The target is the U2A'/phosphoprotein 32 family A C-terminal domain-containing protein from Rhabditomorpha.

Target sequence, possibly a single domain: MLCYVKEYDMVRLTVELIDNAPQFINTVRERELNLRGYKIPVIENMGVTRDQFDVIDLTDNDVKRLDNLPLLKRLHTLYLHNNRVQ

Starting minibinder: DNDLDDEAIFEAILKDGKVPGKVRGKLGEENEVFKALHDVIVSGKPDPKFEIEILDPEALKDVVAIRIIRRKKQ

The predicted pose of the binder on its target:
């Protein structure tokens, strides 16, 4: 079955997903949000992070555009490994 | 928060840590700066509104991270 729902190839970056994603202090003492591996196609809803993260990791998603990023004064690194920026 | 400059450098980062391009922008303009960096990455067309430095245009397609560098106010 490749007949999806069918946007079932897509996982929206919802408030719930962000709130439930792993949050931790990484090896260089920075606050990190782990959004790896969800097949997210569109960056959205990043305001719910409330500017609490130094690092946001979007590795292994399907992000195509660097868009919809609000004012995040604390953020200094956004990982985009294995995405589809076009 | 009143300790940080309103200006920041947005660096596109390769897997090996090299910086093929960067954009100087202001906090509060992050979405526009990311769009400008995106457009340079995919089209090679720098927006004259932004200070954009392209050091290796062929490497821009291999960008794996964006780093944002800010300075404290004096």
């Amino acid at each position: 079955m490749l007949c999806y729902v069918k946007e079932y190839d897509m996982v929206r970056l919802t408030v719930e997903l962000i709130d439930n994603a792993p949050q931790f202090i990484n090896t260089v003492r920075e606050r990190e949000l782990n959004l790896r591996g969800y097949k997210i196609p569109v960056i959205e809803n990043m305001g719910v992070t409330r500017d609490q993260f130094d690092v946001i990791d979007l590795t292994d998603n399907d992000v195509k555009r660097l868009d919809n990023l609000p004012l995040l004064k604390r953020l200094h690194t956004l990982y985009l490994h294995n995405n589809r920026v076009q | 928060d009143n300790d940080l400059d309103d200006e920041a450098i947005f660096e596109a980062i390769l897997k090996d840590g090299k910086v093929p391009g960067k954009v100087r922008g202001k906090l509060g303009e992050e979405n526009e700066v990311f769009k400008a960096l995106h457009d340079v990455i995919v089209s090679g067309k720098p927006d004259p509104k932004f200070e954009i430095e392209i050091l290796d245009p062929e490497a821009l397609k291999d960008v794996v991270a964006i780093r944002i560098i800010r300075r404290k106010k004096q």

Every structure and binding outcome described here is computed, not measured.

## Round 1: Leu27 and Ile68

The starting binder, our first reference, receives tyrosine in place of Leu27 and valine in place of Ile68. Leu27, in a loop, grazes target Leu71; Ile68, on a strand, rests against target His76 and shares a backbone hydrogen bond with it. Predicted binding is reduced. No reliable pose emerges, and either substitution could be responsible.

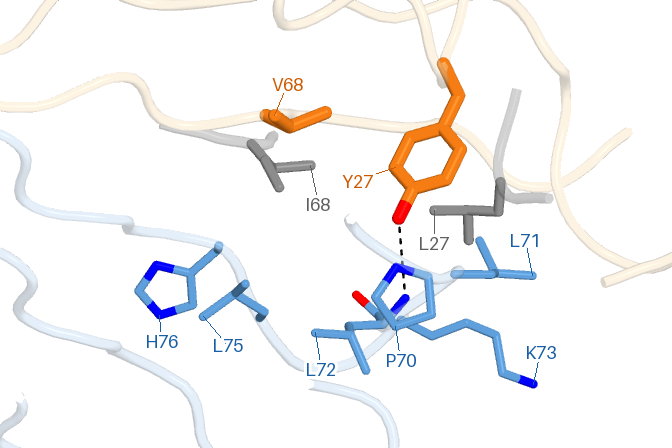
Tyr27 and Val68 near target Leu71 and His76, with old side chains gray, new ones orange and target residues blue. Here and below, any dashes link polar atoms that lie close in one sampled model; the discussion ignores those that don't recur across predictions.

## Round 2: Ile68

Threonine in place of Ile68 alters only the binder's contact with target His76. This is predicted to weaken binding, and the pose is again uncertain. Threonine keeps the branched shape but is smaller and polar, so isoleucine's nonpolar bulk probably matters.

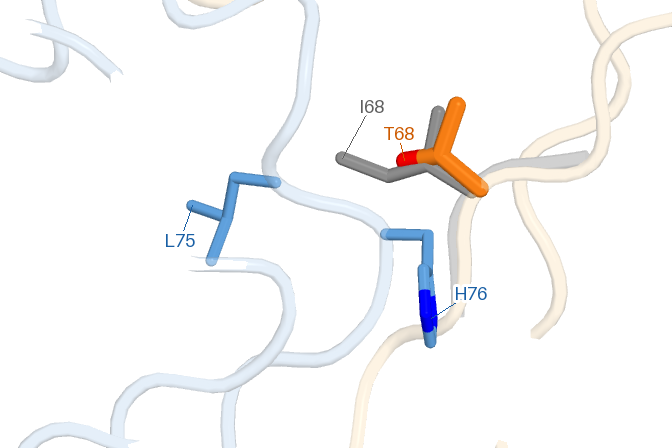
Threonine in place of Ile68, beside target Leu75 and His76.

## Round 3: Ile66

On the same strand, phenylalanine goes in place of Ile66, whose backbone pairs with target Leu78. The variant is predicted to bind worse. It has no dependable pose; perhaps the ring is too bulky for the junction between the strands.

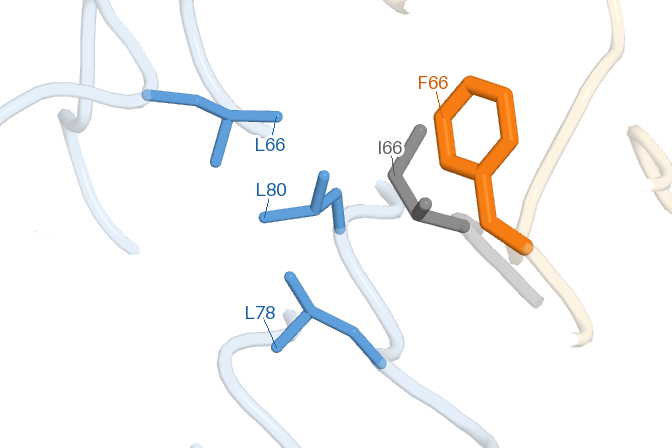
Phenylalanine in place of Ile66, with target Leu66, Leu78 and Leu80.

## Round 4: Leu27 and Arg67

The binder takes asparagine in place of Leu27, which skims target Leu71, and lysine in place of Arg67, which brushes target His76 and Thr77. Predicted binding is improved, making this the reference.

Lys67 settles against target Thr77, while Asn27 makes no lasting contact. Binder Ile66 gains target Leu80 and binder Arg70 hydrogen-bonds to the target's Leu72 backbone, though binder Glu30 loosens from Leu71. The strand may sit more snugly, but neither substitution can take sole credit.

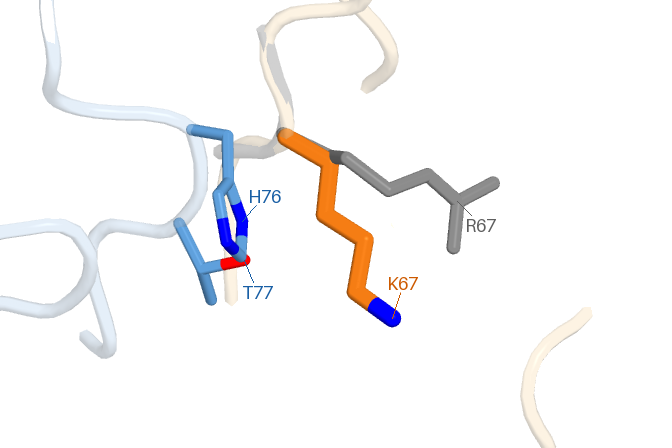
Lysine in place of Arg67, beside target His76 and Thr77.

## Round 5: Glu30 and Ala65

Next come methionine in place of Glu30, a helix residue lightly touching target Leu71, Leu72 and Lys73, and lysine in place of Ala65, which lies against target Tyr79. Together they are predicted to diminish binding sharply. No trustworthy pose remains, so crowding of Tyr79 by lysine is only a guess.

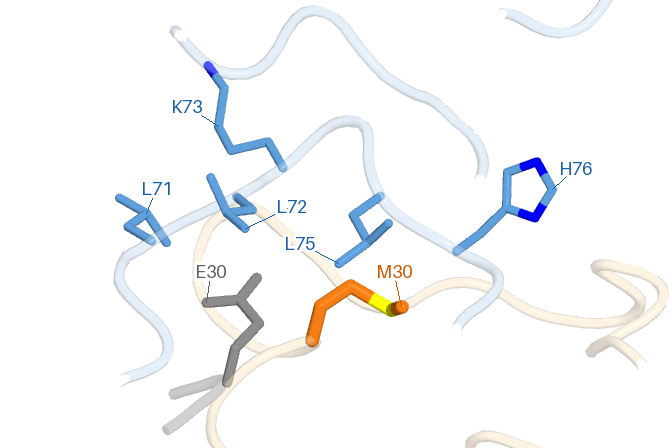
Methionine in place of Glu30, near target Leu71, Leu72 and Lys73.

## Round 6: Pro20

Valine goes in place of Pro20, a strand residue with no stable target contact. The substitution is predicted to boost binding greatly and joins the reference.

Val20 also stays clear of the target, yet binder Phe10, Glu30 and Asn31 now meet target Leu69, Leu71 and Asn68, respectively. Valine suits strands and supplies the backbone NH that proline lacks, so it may steady the fold behind the interface.

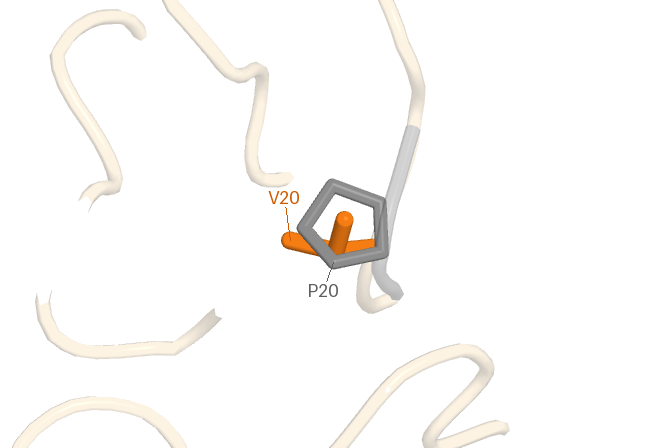
Valine in place of Pro20, with no target residue near enough to draw.

## Round 7: Phe10 and Glu30

Aspartate goes in place of both Phe10 and Glu30, which lean on target Leu69 and Leu71, respectively. Predicted binding is greatly reduced, with no convincing pose. Short, charged side chains plausibly make poor partners for these leucines, though the two effects cannot be separated.

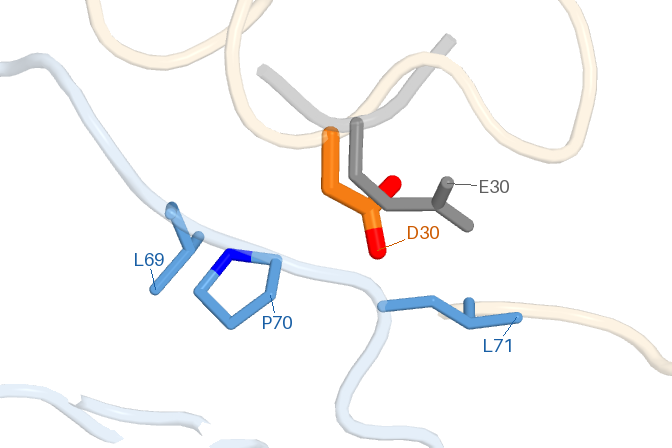
Aspartate in place of Glu30, overlaid on the earlier pose near target Leu69, Pro70 and Leu71.

## Round 8: Phe34 and Ala65

This round puts glutamine in place of Phe34 and methionine in place of Ala65. Phe34 reaches from the helix to target Ile43, Leu66, Asp67, Leu69 and Leu78; Ala65 meets target Tyr79. The design is predicted to bind much worse and has no settled pose. A polar amide on that greasy patch could be responsible, as could extra bulk at Tyr79.

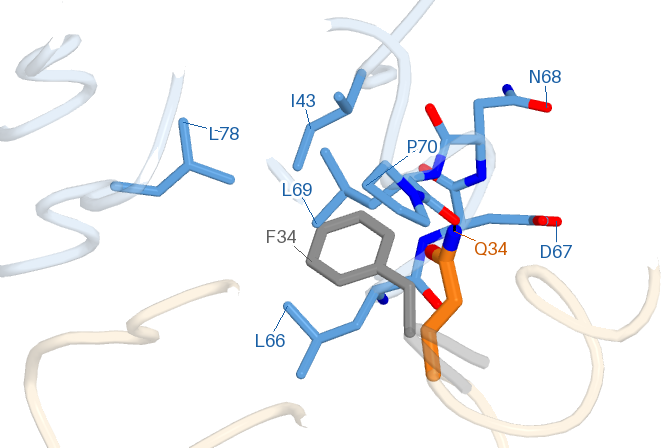
Glutamine in place of Phe34, among target Ile43, Leu66, Leu69 and Leu78.

## Round 9: Leu4 and His38

We have aspartate in place of Leu4, a loop residue without steady target contact, and asparagine in place of His38, which touches target Arg65 and Leu66 and hydrogen-bonds to the latter's backbone. Predicted binding is essentially unchanged, and the reference stays.

Asp4 remains free, and Asn38 reproduces histidine's contacts, although binder Val42 loses target Val85. A compact amide apparently does the ring's job.

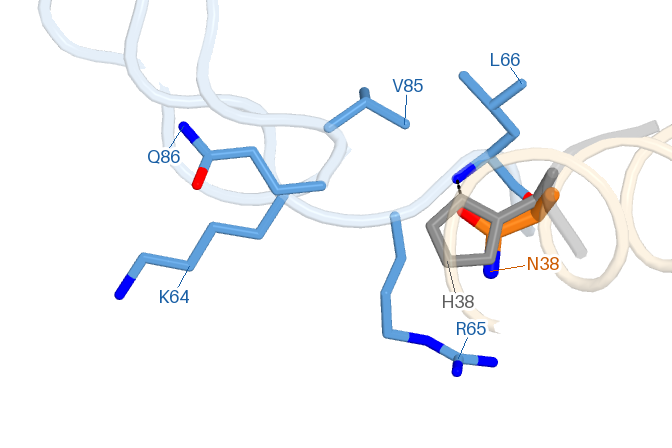
Asparagine in place of His38, beside target Arg65 and Leu66.

## Round 10: Asp3

Glutamate in place of Asp3 lengthens a loop side chain that only just reaches target Lys73. Predicted binding stays about level, so aspartate is retained. Glu3 finds no steady partner, suggesting the contact contributes little here.

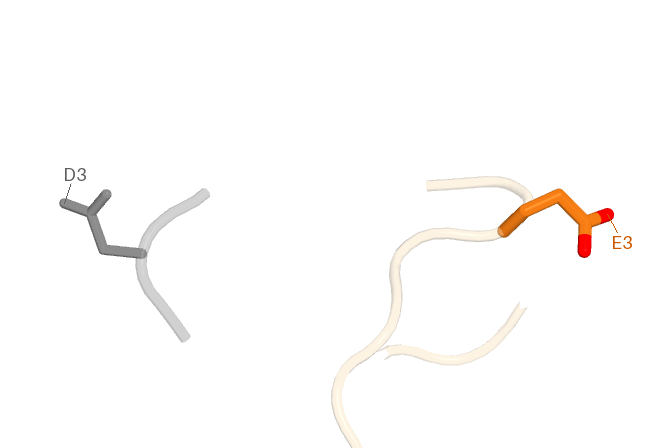
Glutamate in place of Asp3, with the old binder overlaid on the new pose and no target residue near enough to draw.

## Round 11: Glu30

Methionine in place of Glu30, which now rests on target Leu71, is tried alone. It is predicted to weaken binding.

Met30 spreads across target Leu71, Leu72 and Leu75, but binder Phe10 loses target Leu69, and binder Phe34 loses target Ile43 and Asp67. The added nonpolar contact seems to unsettle neighbouring packing.

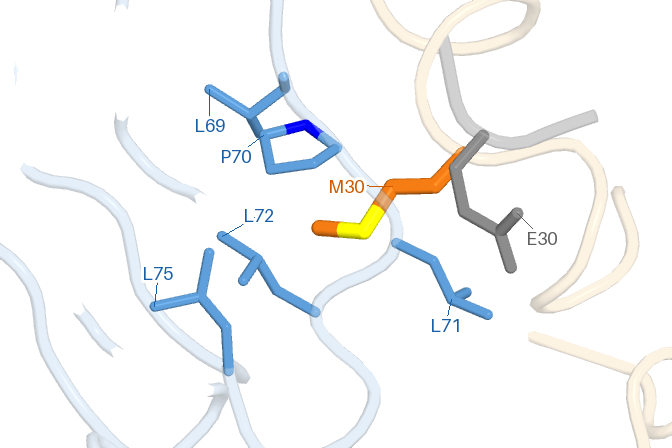
Methionine in place of Glu30, with target Leu71, Leu72 and Leu75.

## Round 12: Lys35 and Val64

The binder receives glutamine in place of Lys35, which lies against target Asp67, and glutamate in place of Val64, which touches target His81 and pairs with the backbone there and at Leu80. Predicted binding is much reduced.

The pose shifts: Gln35 leaves Asp67 and grazes target Val85 and Gln86, while Glu64 meets target Tyr79 and keeps only the Leu80 backbone bond. Lost charge complementarity and frayed strand pairing may both contribute.

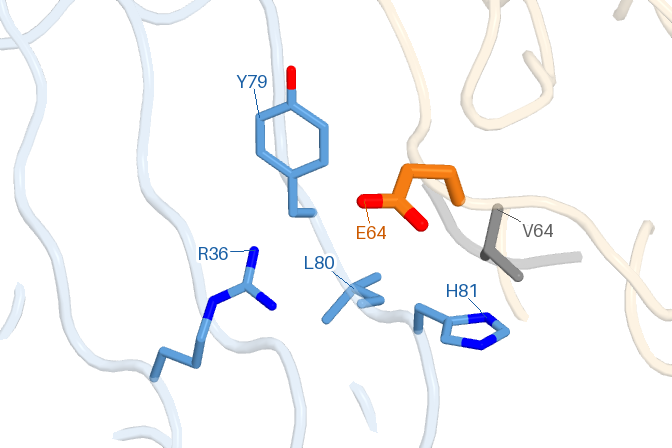
Glutamate in place of Val64, near target Tyr79, Leu80 and His81.

## Round 13: Glu30 and Phe34

Asparagine goes in place of Glu30, on target Leu71, and leucine in place of Phe34, on the patch around target Leu66 and Leu69. The pair is predicted to strengthen binding, giving a new reference.

Asn30 keeps Leu71 and hydrogen-bonds to the target backbone at Leu69 and Pro70. Leu34 holds target Leu66, Asp67 and Leu69 but gives up Ile43 and Leu78. The new bonds may outweigh the lost packing, though neither substitution is tested alone.

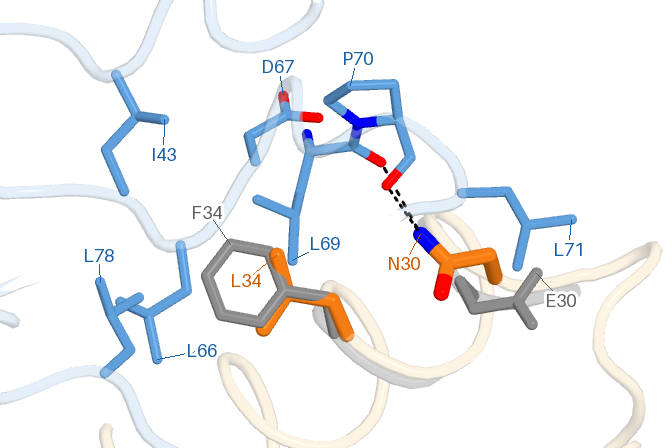
Asn30 and Leu34 in place of glutamate and phenylalanine, with target Leu66, Leu69, Pro70 and Leu71.

## Round 14: Asn30

Tyrosine in place of Asn30 changes the side chain bonded to the target's Leu69 and Pro70 backbone. The variant is predicted to bind far worse.

Tyr30 covers target Leu69, Pro70 and Leu71, but trades asparagine's backbone bonds for one to Leu72. This loop appears to reward precise hydrogen bonding over coverage.

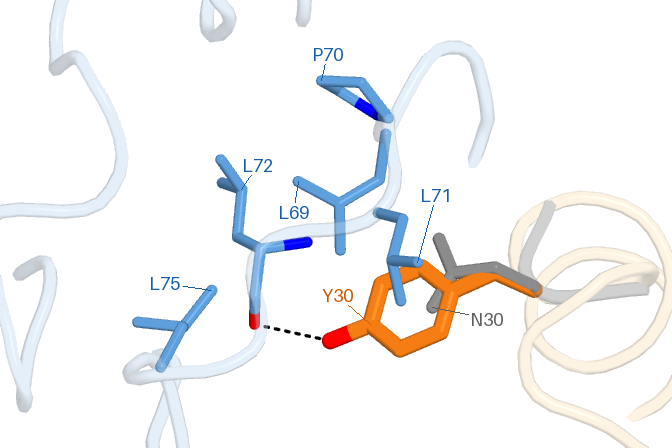
Tyrosine in place of Asn30, along target Leu69 to Leu72.

## Round 15: His38 and Val64

Here we have glutamine in place of His38, which contacts target Arg65 and Leu66, and asparagine in place of Val64, paired with target Leu80 and His81. They are predicted to diminish binding severely.

Both keep their predecessors' contacts, and Gln38 adds a bond to the target's Gln86 backbone, so local contacts do not explain the drop. Farther away, binder Asp3 loses a salt bridge to target Lys73, and binder Asn30 its bond to target Leu69.

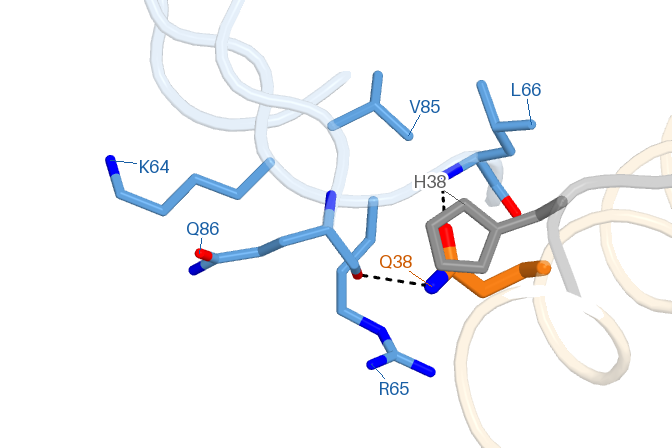
Glutamine in place of His38, with target Arg65, Leu66 and Gln86.

## Round 16: Asn30 and Leu34

Tyrosine in place of Asn30, bonded to target Leu69 and Pro70, is combined with isoleucine in place of Leu34, which touches target Leu66, Asp67 and Leu69. Predicted binding is strongly reduced.

Tyr30 again forfeits those bonds, and Ile34 misses Asp67. Tyrosine alone already causes a large drop, so isoleucine's own effect is unclear.

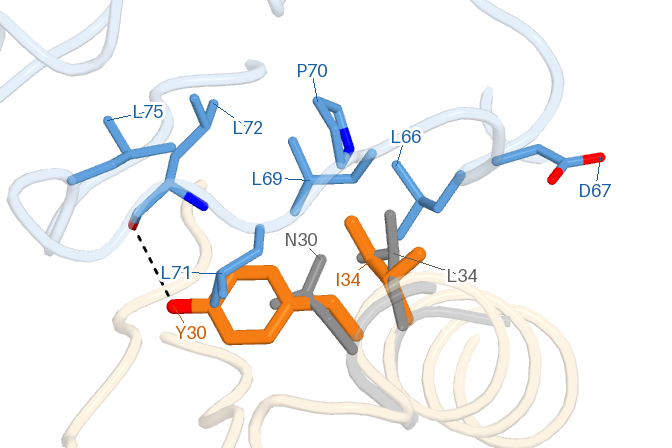
Tyr30 and Ile34 in place of asparagine and leucine, near target Leu66, Leu69 and Leu71.

## Round 17: Leu34 and Ile68

The binder takes lysine in place of Leu34, seated on target Leu66, Asp67 and Leu69, and methionine in place of Ile68, at target His76. This is predicted to weaken binding drastically, leaving no credible pose. Burying a charge among leucines is probably costly, and flexible methionine may support the strand poorly.

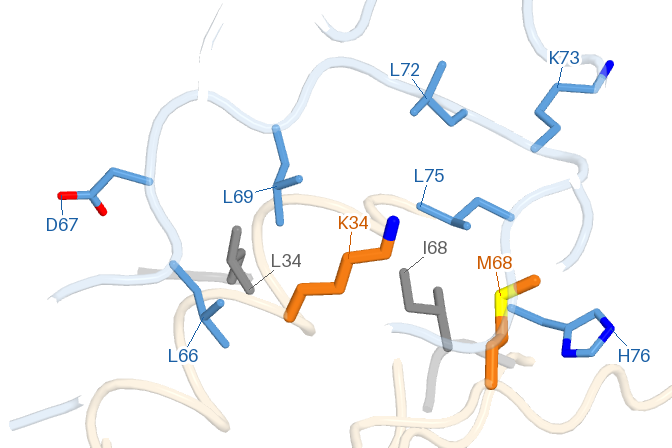
Lys34 and Met68 in place of leucine and isoleucine, near target Leu66, Leu69 and His76.

## What the target wants

The best design comes from round 13. It carries Val20, Asn27, Asn30, Leu34 and Lys67 and is predicted to bind far better than the start.

Final sequence: DNDLDDEAIFEAILKDGKVVGKVRGKNGENNEVLKALHDVIVSGKPDPKFEIEILDPEALKDVVAIKIIRRKKQ

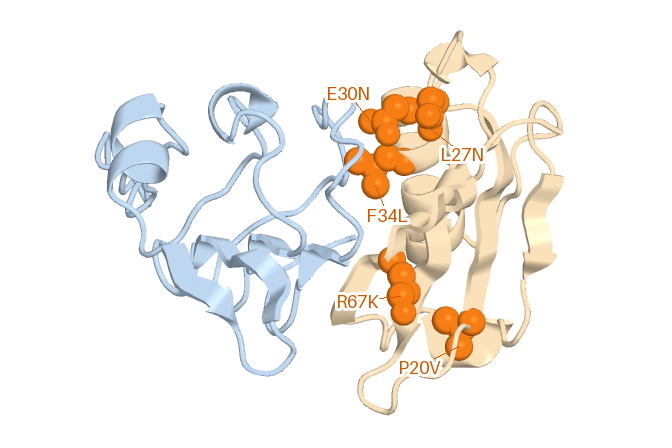
The final complex, target pale blue and binder pale orange, with substituted side chains as orange spheres.

The predictions favor a binder that grips with a strand and a helix. The strand pairs its backbone with target His76, Leu78, Leu80 and His81, and does best with branched, nonpolar Val64, Ile66 and Ile68, and small Ala65 against target Tyr79. Phenylalanine at 66 and threonine at 68 are disfavored; evidence against polar residues at 64 and long ones at 65 comes only from paired substitutions.

On the helix, the predictions favor asparagines at 30 and 31 to hydrogen-bond with the target's Asn68 to Pro70 backbone, a nonpolar residue at 34 over target Leu66 and Leu69, and Lys35 beside target Asp67. Histidine or asparagine at 38 bonds to the target's Leu66 backbone, and Val42 covers target Val85 and Gln86. They argue against bulk at 30 and, less directly, polarity at 34. Behind the interface, they strongly favor valine over proline at binder position 20.